Nanobody recognition of a DUF1830 domain-containing protein from Cyanophyceae

Target: MEISVLPLVANHATTGLCYYQNATSQVQLLRIRQTLEKVIFPGDRILFHAAPEDTLDIYSSTPTGFMQIDRIACSQLQVIES

Starting nanobody, numbered sequentially along the chain: QVKLQQSGGGLVQPGGSLRLSCAASESLFRADAMGWYRQAPGNQRELVATILRSGSTSYADSVKGRFTISRDNAKNTVYLQMNNLEPGDTAVYYCNLFLLSEYDEEINYWGQGTQVTVSS

Folding the sequences together gives this model.
């Protein structure tokens, strides 16, 4: 199990901390425009900063290549502190 | 349309090394990701190594420390250096190029495949 923390993008003043886990059996490519580009293996987790209006695009590595399987609003991925 | 021409591969003894090459007909600068997949008989094709536009690399656990993916943009070529090969690495290796079109459509191009056989 790996946790990756990507550096803060200085030009996003309203970003928040987000969390995503690849809970599938497939390798994934994660993208948010130019601020995130990461390959993440099954079971791995990532922490990253994004604005709530940003979307996380998820491409699964299938036997036929990378194909988009999801697009998640980063507001849905925000870490909730107690 | 992008054409991927693979070279390298062959028969090698355990512990040996091979370098696979994949030359693209167009500039690699447009690729969002390039990678190497492999398929052993009876198995699905699986991703082994990938390199992103940023230069960031990732590897399957089974090859970490033994395989290295690299890219030469001047030659429009991606490489897979395979060291300390094991019989379990025997497979057909495929080069893949992934990009998003100007309309955000996923486009995958494939090389023709090259056989790698590791046996005594």
């Amino acid at each position: 199990m790996e946790i990756s923390v990507l550096p803060l993008v200085a030009n996003h003043a309203t970003t928040g901390l987000c969390y995503y886990q690849n809970a599938t059996s497939q390798v994934q490519l994660l993208r948010i425009r130019q601020t995130l580009e990461k390959v993440i293996f099954p079971g791995d987790r990532i922490l990253f900063h994004a604005a709530p209006e940003d979307t996380l695009d998820i491409y699964s590595s299938t036997p036929t290549g990378f194909m988009q399987i999801d697009r998640i609003a980063c507001s849905q991925l925000q870490v909730i502190e107690s | 349309q992008v054409k991927l021409q693979q070279s390298g591969g062959g028969l090698v003894q355990p512990g040996g090394s091979l370098r696979l090459s994949c030359a693209a007909s167009e500039s690699l600068f447009r690729a969002d990701a390039m990678g190497w997949y492999r398929q052993a008989p009876g198995n699905q094709r699986e991703l082994v190594a990938t390199i992103l536009r940023s230069g960031s690399t990732s590897y399957a656990d089974s090859v970490k420390g033994r395989f290295t993916i690299s890219r030469d943009n001047a030659k429009n070529t991606v490489y897979l250096q395979m060291n300390n090969l094991e019989p379990g690495d025997t497979a057909v290796y495929y080069c893949n190029l992934f990009l998003l079109s100007e309309y955000d459509e996923e486009i995958n191009y494939w090389g023709q495949g090259t056989q790698v056989t590791v046996s005594s």

All structures and binding effects here are computed estimates that await experimental confirmation.

1. Following mutation of the binder's Ser54 to Asp and Phe98 to Ser, the nanobody is predicted to bind more weakly. No reliable pose emerges. Ser54 has no steady contact to lose, but Phe98 in CDR3 rests against target Leu29, Tyr59 and Phe66, a hydrophobic patch that small, polar serine probably covers poorly. The starting design remains the current lead.

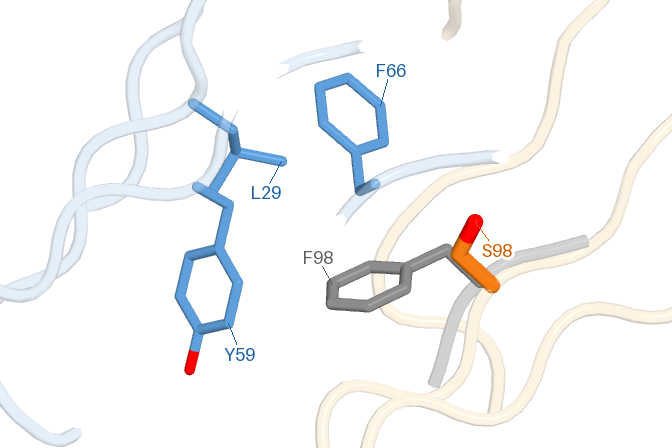
Phe98 to Ser near target Leu29, Tyr59 and Phe66, with the old side chain gray, the new one orange and the target blue. Here and below, any dashes link polar atoms that lie close in one sampled model; the description keeps to bonds found in a majority of the models.

2. Mutating Arg53 to Lys, Ser54 to Tyr and Glu106 to Asn is unfavorable for predicted binding. In the current lead, Arg53 lies near the like-charged target Arg31, while Glu106 touches target Tyr59 and Met67 and hydrogen-bonds to the Gln68 backbone. Lysine keeps the positive charge and asparagine shortens the reach, but without a dependable pose the cause stays open.

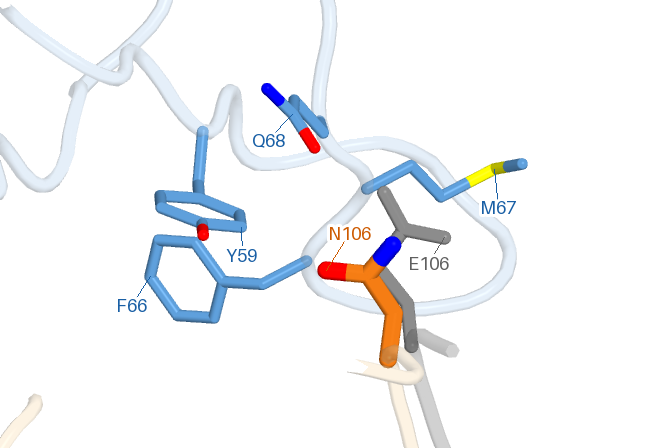
Glu106 to Asn beside target Tyr59, Met67 and Gln68.

3. With Ala33 to Ser and Thr50 to Ile, modelled binding is better. Thr50 in CDR2 meets only target Val39, whereas isoleucine also reaches Leu29 and Phe66, although binder Leu52 loses Leu29. Residue 33 stays peripheral. A larger nonpolar side chain on this hydrophobic patch plausibly explains the gain, though neither mutation is tested alone. This variant becomes the current lead.

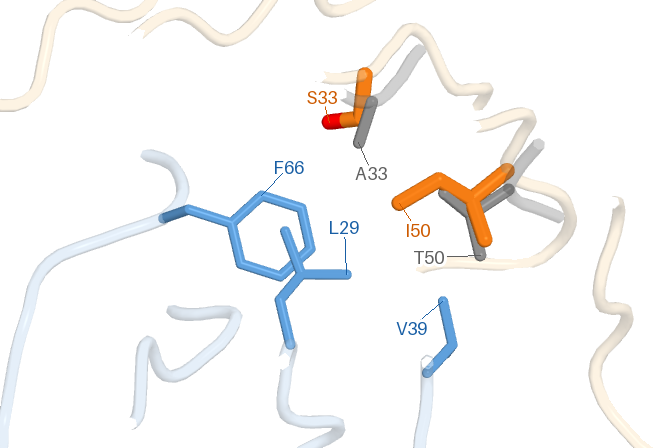
Thr50 to Ile and Ala33 to Ser near target Leu29, Val39 and Phe66.

4. Following Phe98 to Leu, Glu102 to Asp and Glu106 to Pro, the binder is expected to bind more strongly. Residue 102, previously without a steady partner, gains a salt bridge to target Arg33 and a backbone hydrogen bond to Arg71. Pro106 keeps target Tyr59 and Met67, gives up Gln68, and may stiffen CDR3. Leu98 retains only target Phe66, while binder Leu52 recovers Leu29. The credit cannot be divided, and all three mutations enter the current lead.

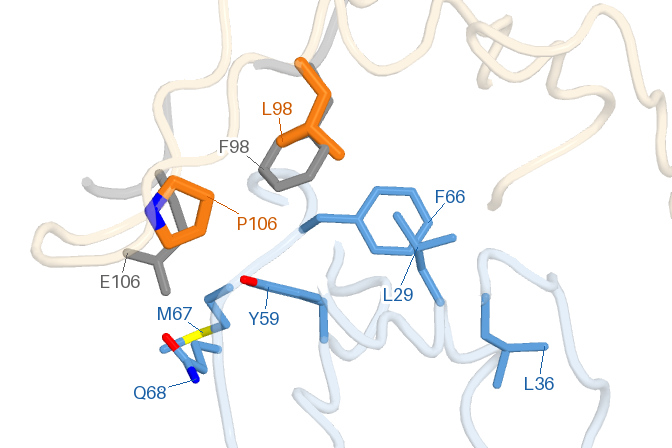
Glu106 to Pro and Phe98 to Leu near target Leu29, Tyr59, Phe66 and Met67.

5. The combination of Leu52 to Tyr and Pro106 to Val is strongly unfavorable in the prediction, and no credible pose is found. Leu52 normally fits against target Leu29, Glu37 and Val39, where tyrosine may be too bulky. Valine also removes the backbone restraint that proline supplies beside target Tyr59 and Met67.

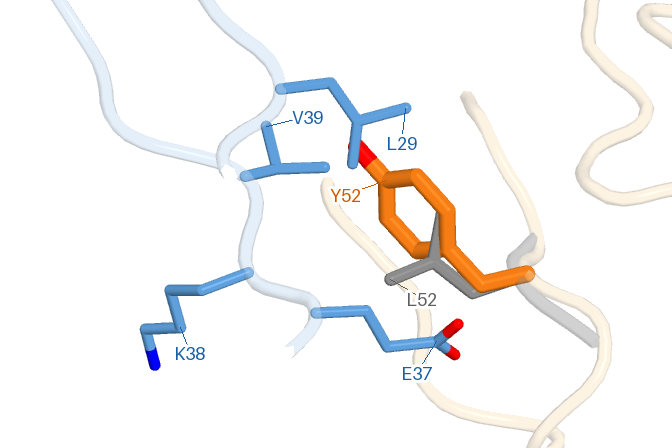
Leu52 to Tyr, overlaid on the earlier pose, near target Leu29, Glu37 and Val39.

6. With Ser101 to Asp and Asp104 to Met, computed binding is better. Asp104 has no steady contact, but methionine lies against target Arg31, Arg33 and Asp57 and makes a backbone hydrogen bond to Tyr59. Its flexible chain may suit the aliphatic stems of these charged residues. Binder Asp102 shifts its backbone bond from target Arg71 to Arg33, and binder Tyr103 takes up Arg71. Residue 101 loses a faint contact with target Tyr59. Both mutations join the current lead.

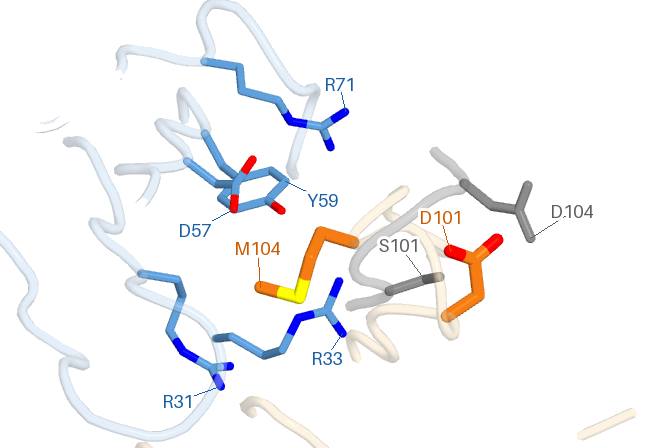
Asp104 to Met and Ser101 to Asp, with the old binder overlaid on the new pose, near target Arg31, Arg33, Asp57 and Tyr59.

7. Following Leu52 to Tyr and Glu105 to Gln, the binder is predicted to bind far more weakly, with no trustworthy pose. Glu105 only grazes target Gln68 and Arg71. Tyr52 has now accompanied a large loss with two different partners, which suggests that it fits poorly against target Leu29, Glu37 and Val39.

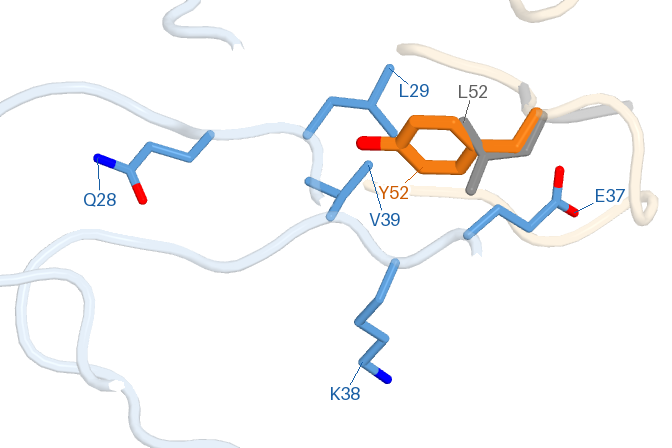
Leu52 to Tyr, superimposed on the earlier pose, beside target Leu29, Glu37, Lys38 and Val39.

8. Pairing Leu52 to Ala with Met104 to His is highly unfavorable for modelled binding. Alanine keeps target Glu37 but no longer reaches Leu29 or Val39. Histidine exchanges methionine's packing for hydrogen bonds to target Asp57 and Arg71, keeping the backbone bond. Binder Ser54 loses its hydrogen bonds to target Glu37, and binder Tyr37 its bond to Ser61. The new polar contacts apparently cannot repay these losses.

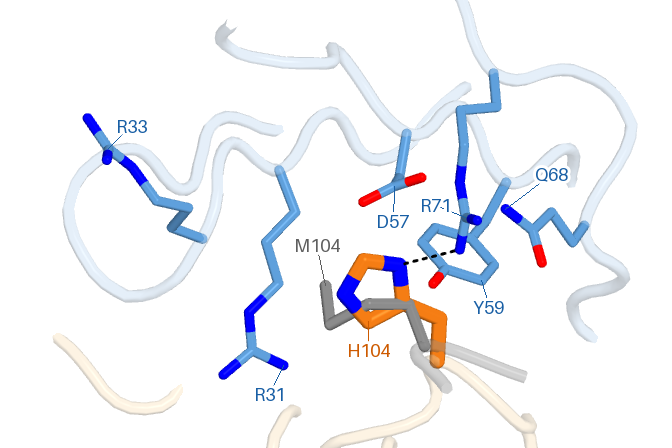
Met104 to His among target Arg31, Arg33, Asp57 and Arg71.

9. With Ile50 to Met, Leu52 to Phe and Ser58 to Arg, expected binding is much worse. Residues 50 and 58 both lose target Val39, keeping Phe66 and Phe41 respectively. Phe52 adds target Phe66 to leucine's contacts, yet binder Ser54 again parts from target Glu37. The larger side chains may prevent CDR2 from seating closely.

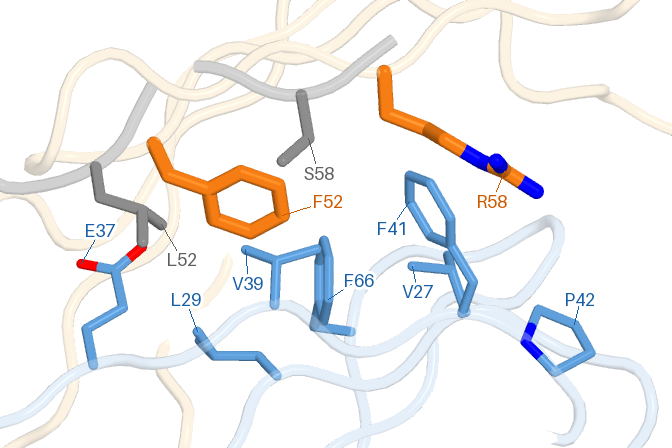
Leu52 to Phe and Ser58 to Arg near target Leu29, Glu37, Val39, Phe41 and Phe66.

10. Following Asp32 to Phe, Ser58 to Leu and Tyr59 to Asn in the binder, predicted binding is far weaker. Phe32 in CDR1 trades a salt bridge with target Arg31 for packing on Leu29, Arg31 and Glu37. Leu58 adds target Val27 and Ile40, while residue 59 stays marginal. Salt bridges form from binder Arg53 to target Glu37 and from Asp102 to Arg31, but the hydrogen bonds of binder Tyr37 and Ser54 disappear. Added contact seems not to compensate for the disturbed polar network.

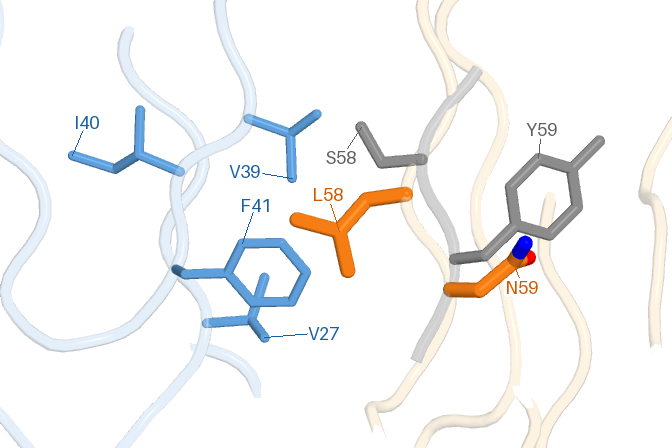
Binder Ser58 to Leu and Tyr59 to Asn near target Val27, Val39, Ile40 and Phe41.

11. Mutating Ile50 to Phe and Asn108 to Trp is computed to be strongly unfavorable, leaving no reliable pose. Ile50 sits against target Val39 and Phe66, while Asn108 lies on Gly65 and hydrogen-bonds to the Phe66 backbone. Either aromatic ring could crowd its site, and tryptophan lacks asparagine's amide.

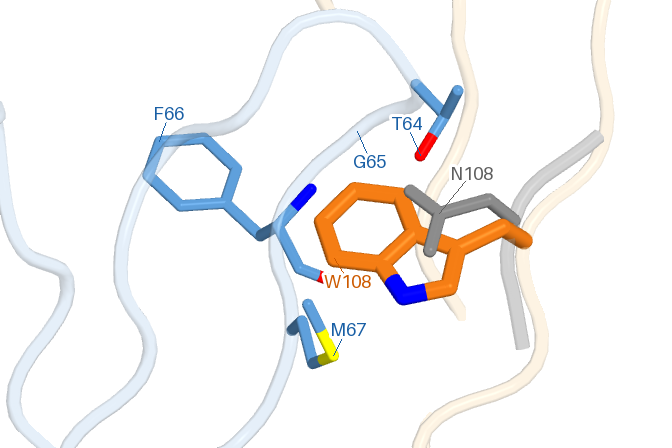
Asn108 to Trp beside target Thr64, Gly65 and Phe66.

12. With binder Tyr59 to Phe and Pro106 to Ser, predicted binding is much worse. Residue 59 still just brushes target Phe41. Proline in the current lead spans target Tyr59, Phe66, Met67 and Gln68, whereas serine packs only on Tyr59 and bonds to the Phe66 backbone. Binder Met104 gains target Gln68 and Arg71, but binder Ser54 and Asp102 lose their hydrogen bonds. The proline ring may supply both surface and loop shape.

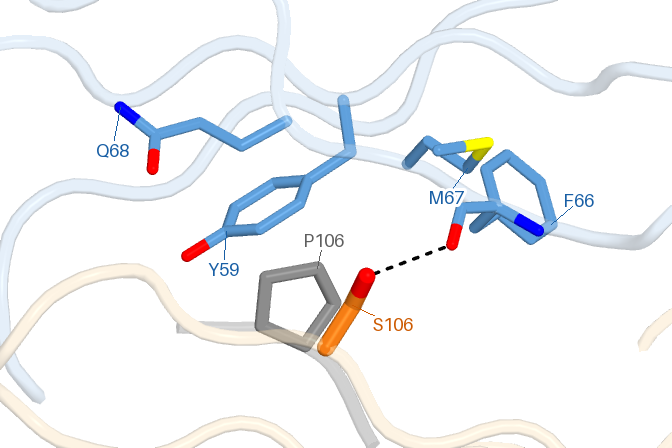
Pro106 to Ser against target Tyr59, Phe66, Met67 and Gln68.

13. Following binder Arg53 to Lys, Tyr59 to Leu and Tyr103 to Asp, modelled binding is weaker. Residues 53 and 59 remain at the margin. Residue 103 loses its backbone bond to target Arg71, and binder Met104 slips off Arg33 and Asp57. Binder Asp102 moves its backbone bond to Arg71 and forms a salt bridge with Arg33, but the rearranged CDR3 appears to fit less well.

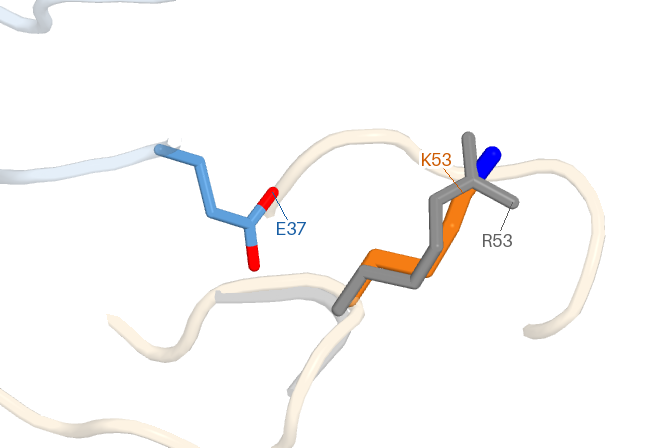
Arg53 to Lys near target Glu37.

14. Combining Ser54 to Gly with Met104 to Phe is unfavorable for expected binding. Glycine loses both hydrogen bonds to target Glu37. Phenylalanine keeps target Arg31 and the backbone bond to Tyr59, but exchanges Arg33 and Asp57 for Gln34. Despite some new packing elsewhere, binder Asp32 loses its salt bridge and Leu52 loses target Leu29 and Glu37. Either mutation could be responsible.

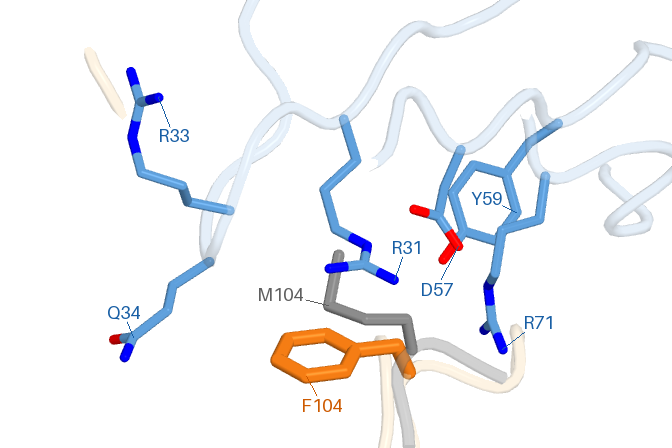
Met104 to Phe near target Arg31, Arg33, Gln34 and Asp57.

15. With Arg53 to Lys, Asp102 to Thr and Pro106 to Gly, computed binding is far worse. Lys53 remains peripheral, and both Thr102 and binder Met104 lose target Arg33. Glycine retains just a trace of contact with target Tyr59. Lost packing and a more flexible CDR3 are plausible causes.

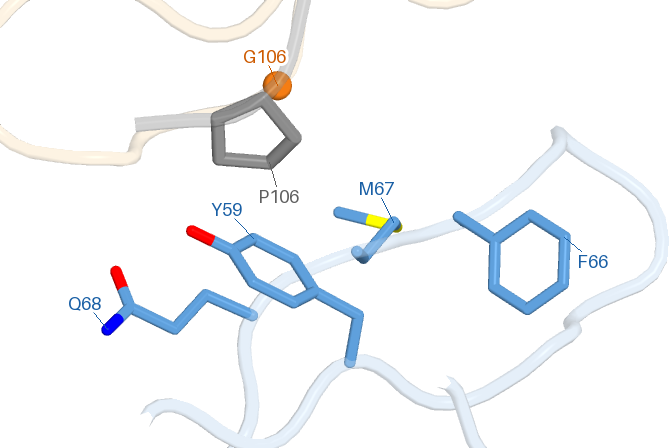
Pro106 to Gly beside target Tyr59, Phe66, Met67 and Gln68.

16. Following Leu100 to Tyr and Pro106 to Asp, the binder is predicted to bind much more weakly, and no dependable pose results. Tyrosine may overfill leucine's place against target Arg31 and Tyr59, while a short, charged aspartate is unlikely to reproduce proline's packing.

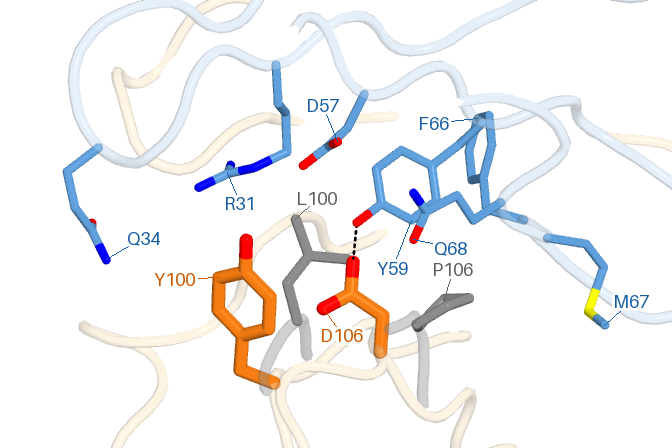
Pro106 to Asp and Leu100 to Tyr near target Arg31, Tyr59, Phe66 and Met67.

17. Together, Ser58 to Ala, Leu98 to Phe and Met104 to Asp are highly unfavorable in the model. Ala58 keeps target Val39 but loses Phe41. Phe98 regains target Leu29 and Tyr59, and binder Trp110 adds a bond to the Thr64 backbone. Asp104, however, only skims target Tyr59 and Gln68, and binder Ser54 and Asp102 lose their hydrogen bonds. The result is consistent with Met104 serving as an anchor.

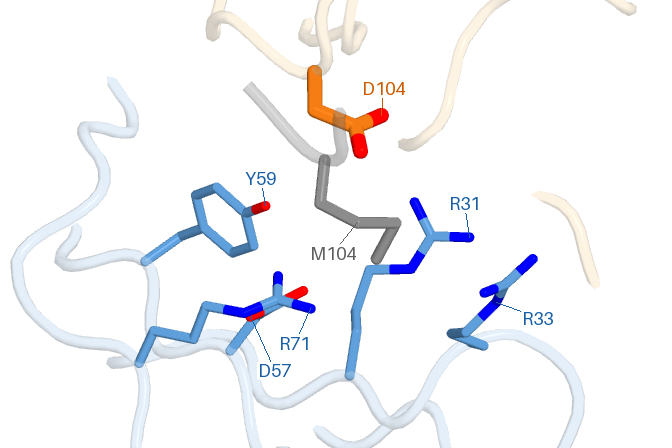
Met104 to Asp near target Arg31, Arg33, Asp57 and Tyr59.

18. With Ser58 to Asn, Asp102 to Asn and Asn108 to His, predicted binding is much worse. The mutations alter residues that meet target Val39 and Phe41, Arg33, and the Phe66 backbone, respectively. No convincing pose is obtained, so the contacts cannot identify the cause.

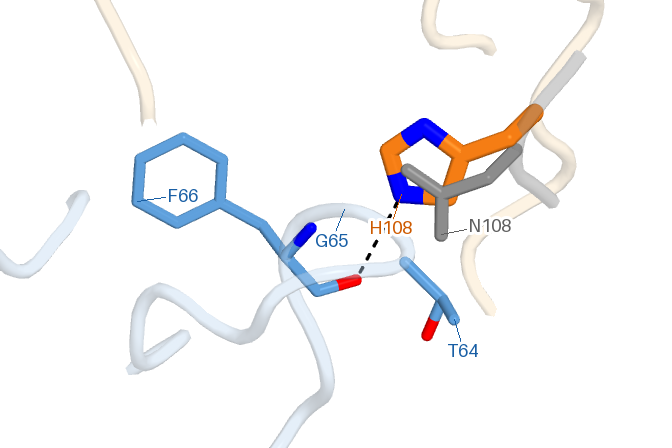
Asn108 to His beside target Thr64, Gly65 and Phe66.

The best design is variant 6, which carries Ala33 to Ser, Thr50 to Ile, Phe98 to Leu, Ser101 to Asp, Glu102 to Asp, Asp104 to Met and Glu106 to Pro. It has a confidently modelled interface and is predicted to bind far better than the starting nanobody.

Final sequence: QVKLQQSGGGLVQPGGSLRLSCAASESLFRADSMGWYRQAPGNQRELVAIILRSGSTSYADSVKGRFTISRDNAKNTVYLQMNNLEPGDTAVYYCNLLLLDDYMEPINYWGQGTQVTVSS

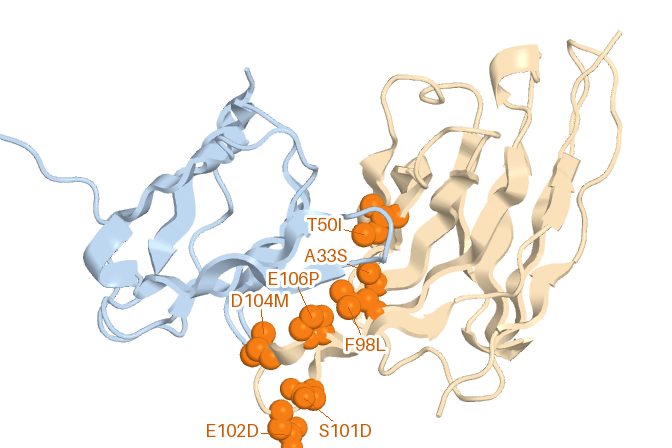
The whole final complex, with the target pale blue, the binder pale orange and the side chains that differ from the start as orange spheres.

The predictions favor medium-sized aliphatic residues on the target's hydrophobic patch of Leu29, Val39 and Phe66: isoleucine at binder position 50 and leucine at 52 and 98. In CDR3 they favor Leu100 against target Arg31 and Tyr59, a flexible Met104 across Arg31, Arg33 and Asp57, and a compact, rigid Pro106 against Tyr59 and residues 66 to 68. The framework's Gln44, Arg45, Leu47 and Trp110 provide further packing on target Val27 and the loop from Pro63 to Gly65.

Around this core, the preferred design pairs binder Asp32 with target Arg31, Tyr37 with Ser61, Ser54 with Glu37 and Asn108 with the Phe66 backbone. It keeps a small serine at 58, and binder Asp102 and Tyr103 make backbone bonds to target Arg33 and Arg71. Because every variant combines mutations, individual preferences remain inferences. The predictions argue against aromatic rings at binder positions 50, 52 and 108, shrinking Leu52, replacing Met104 or Pro106, and gaining contacts at the expense of the hydrogen bonds to target Glu37.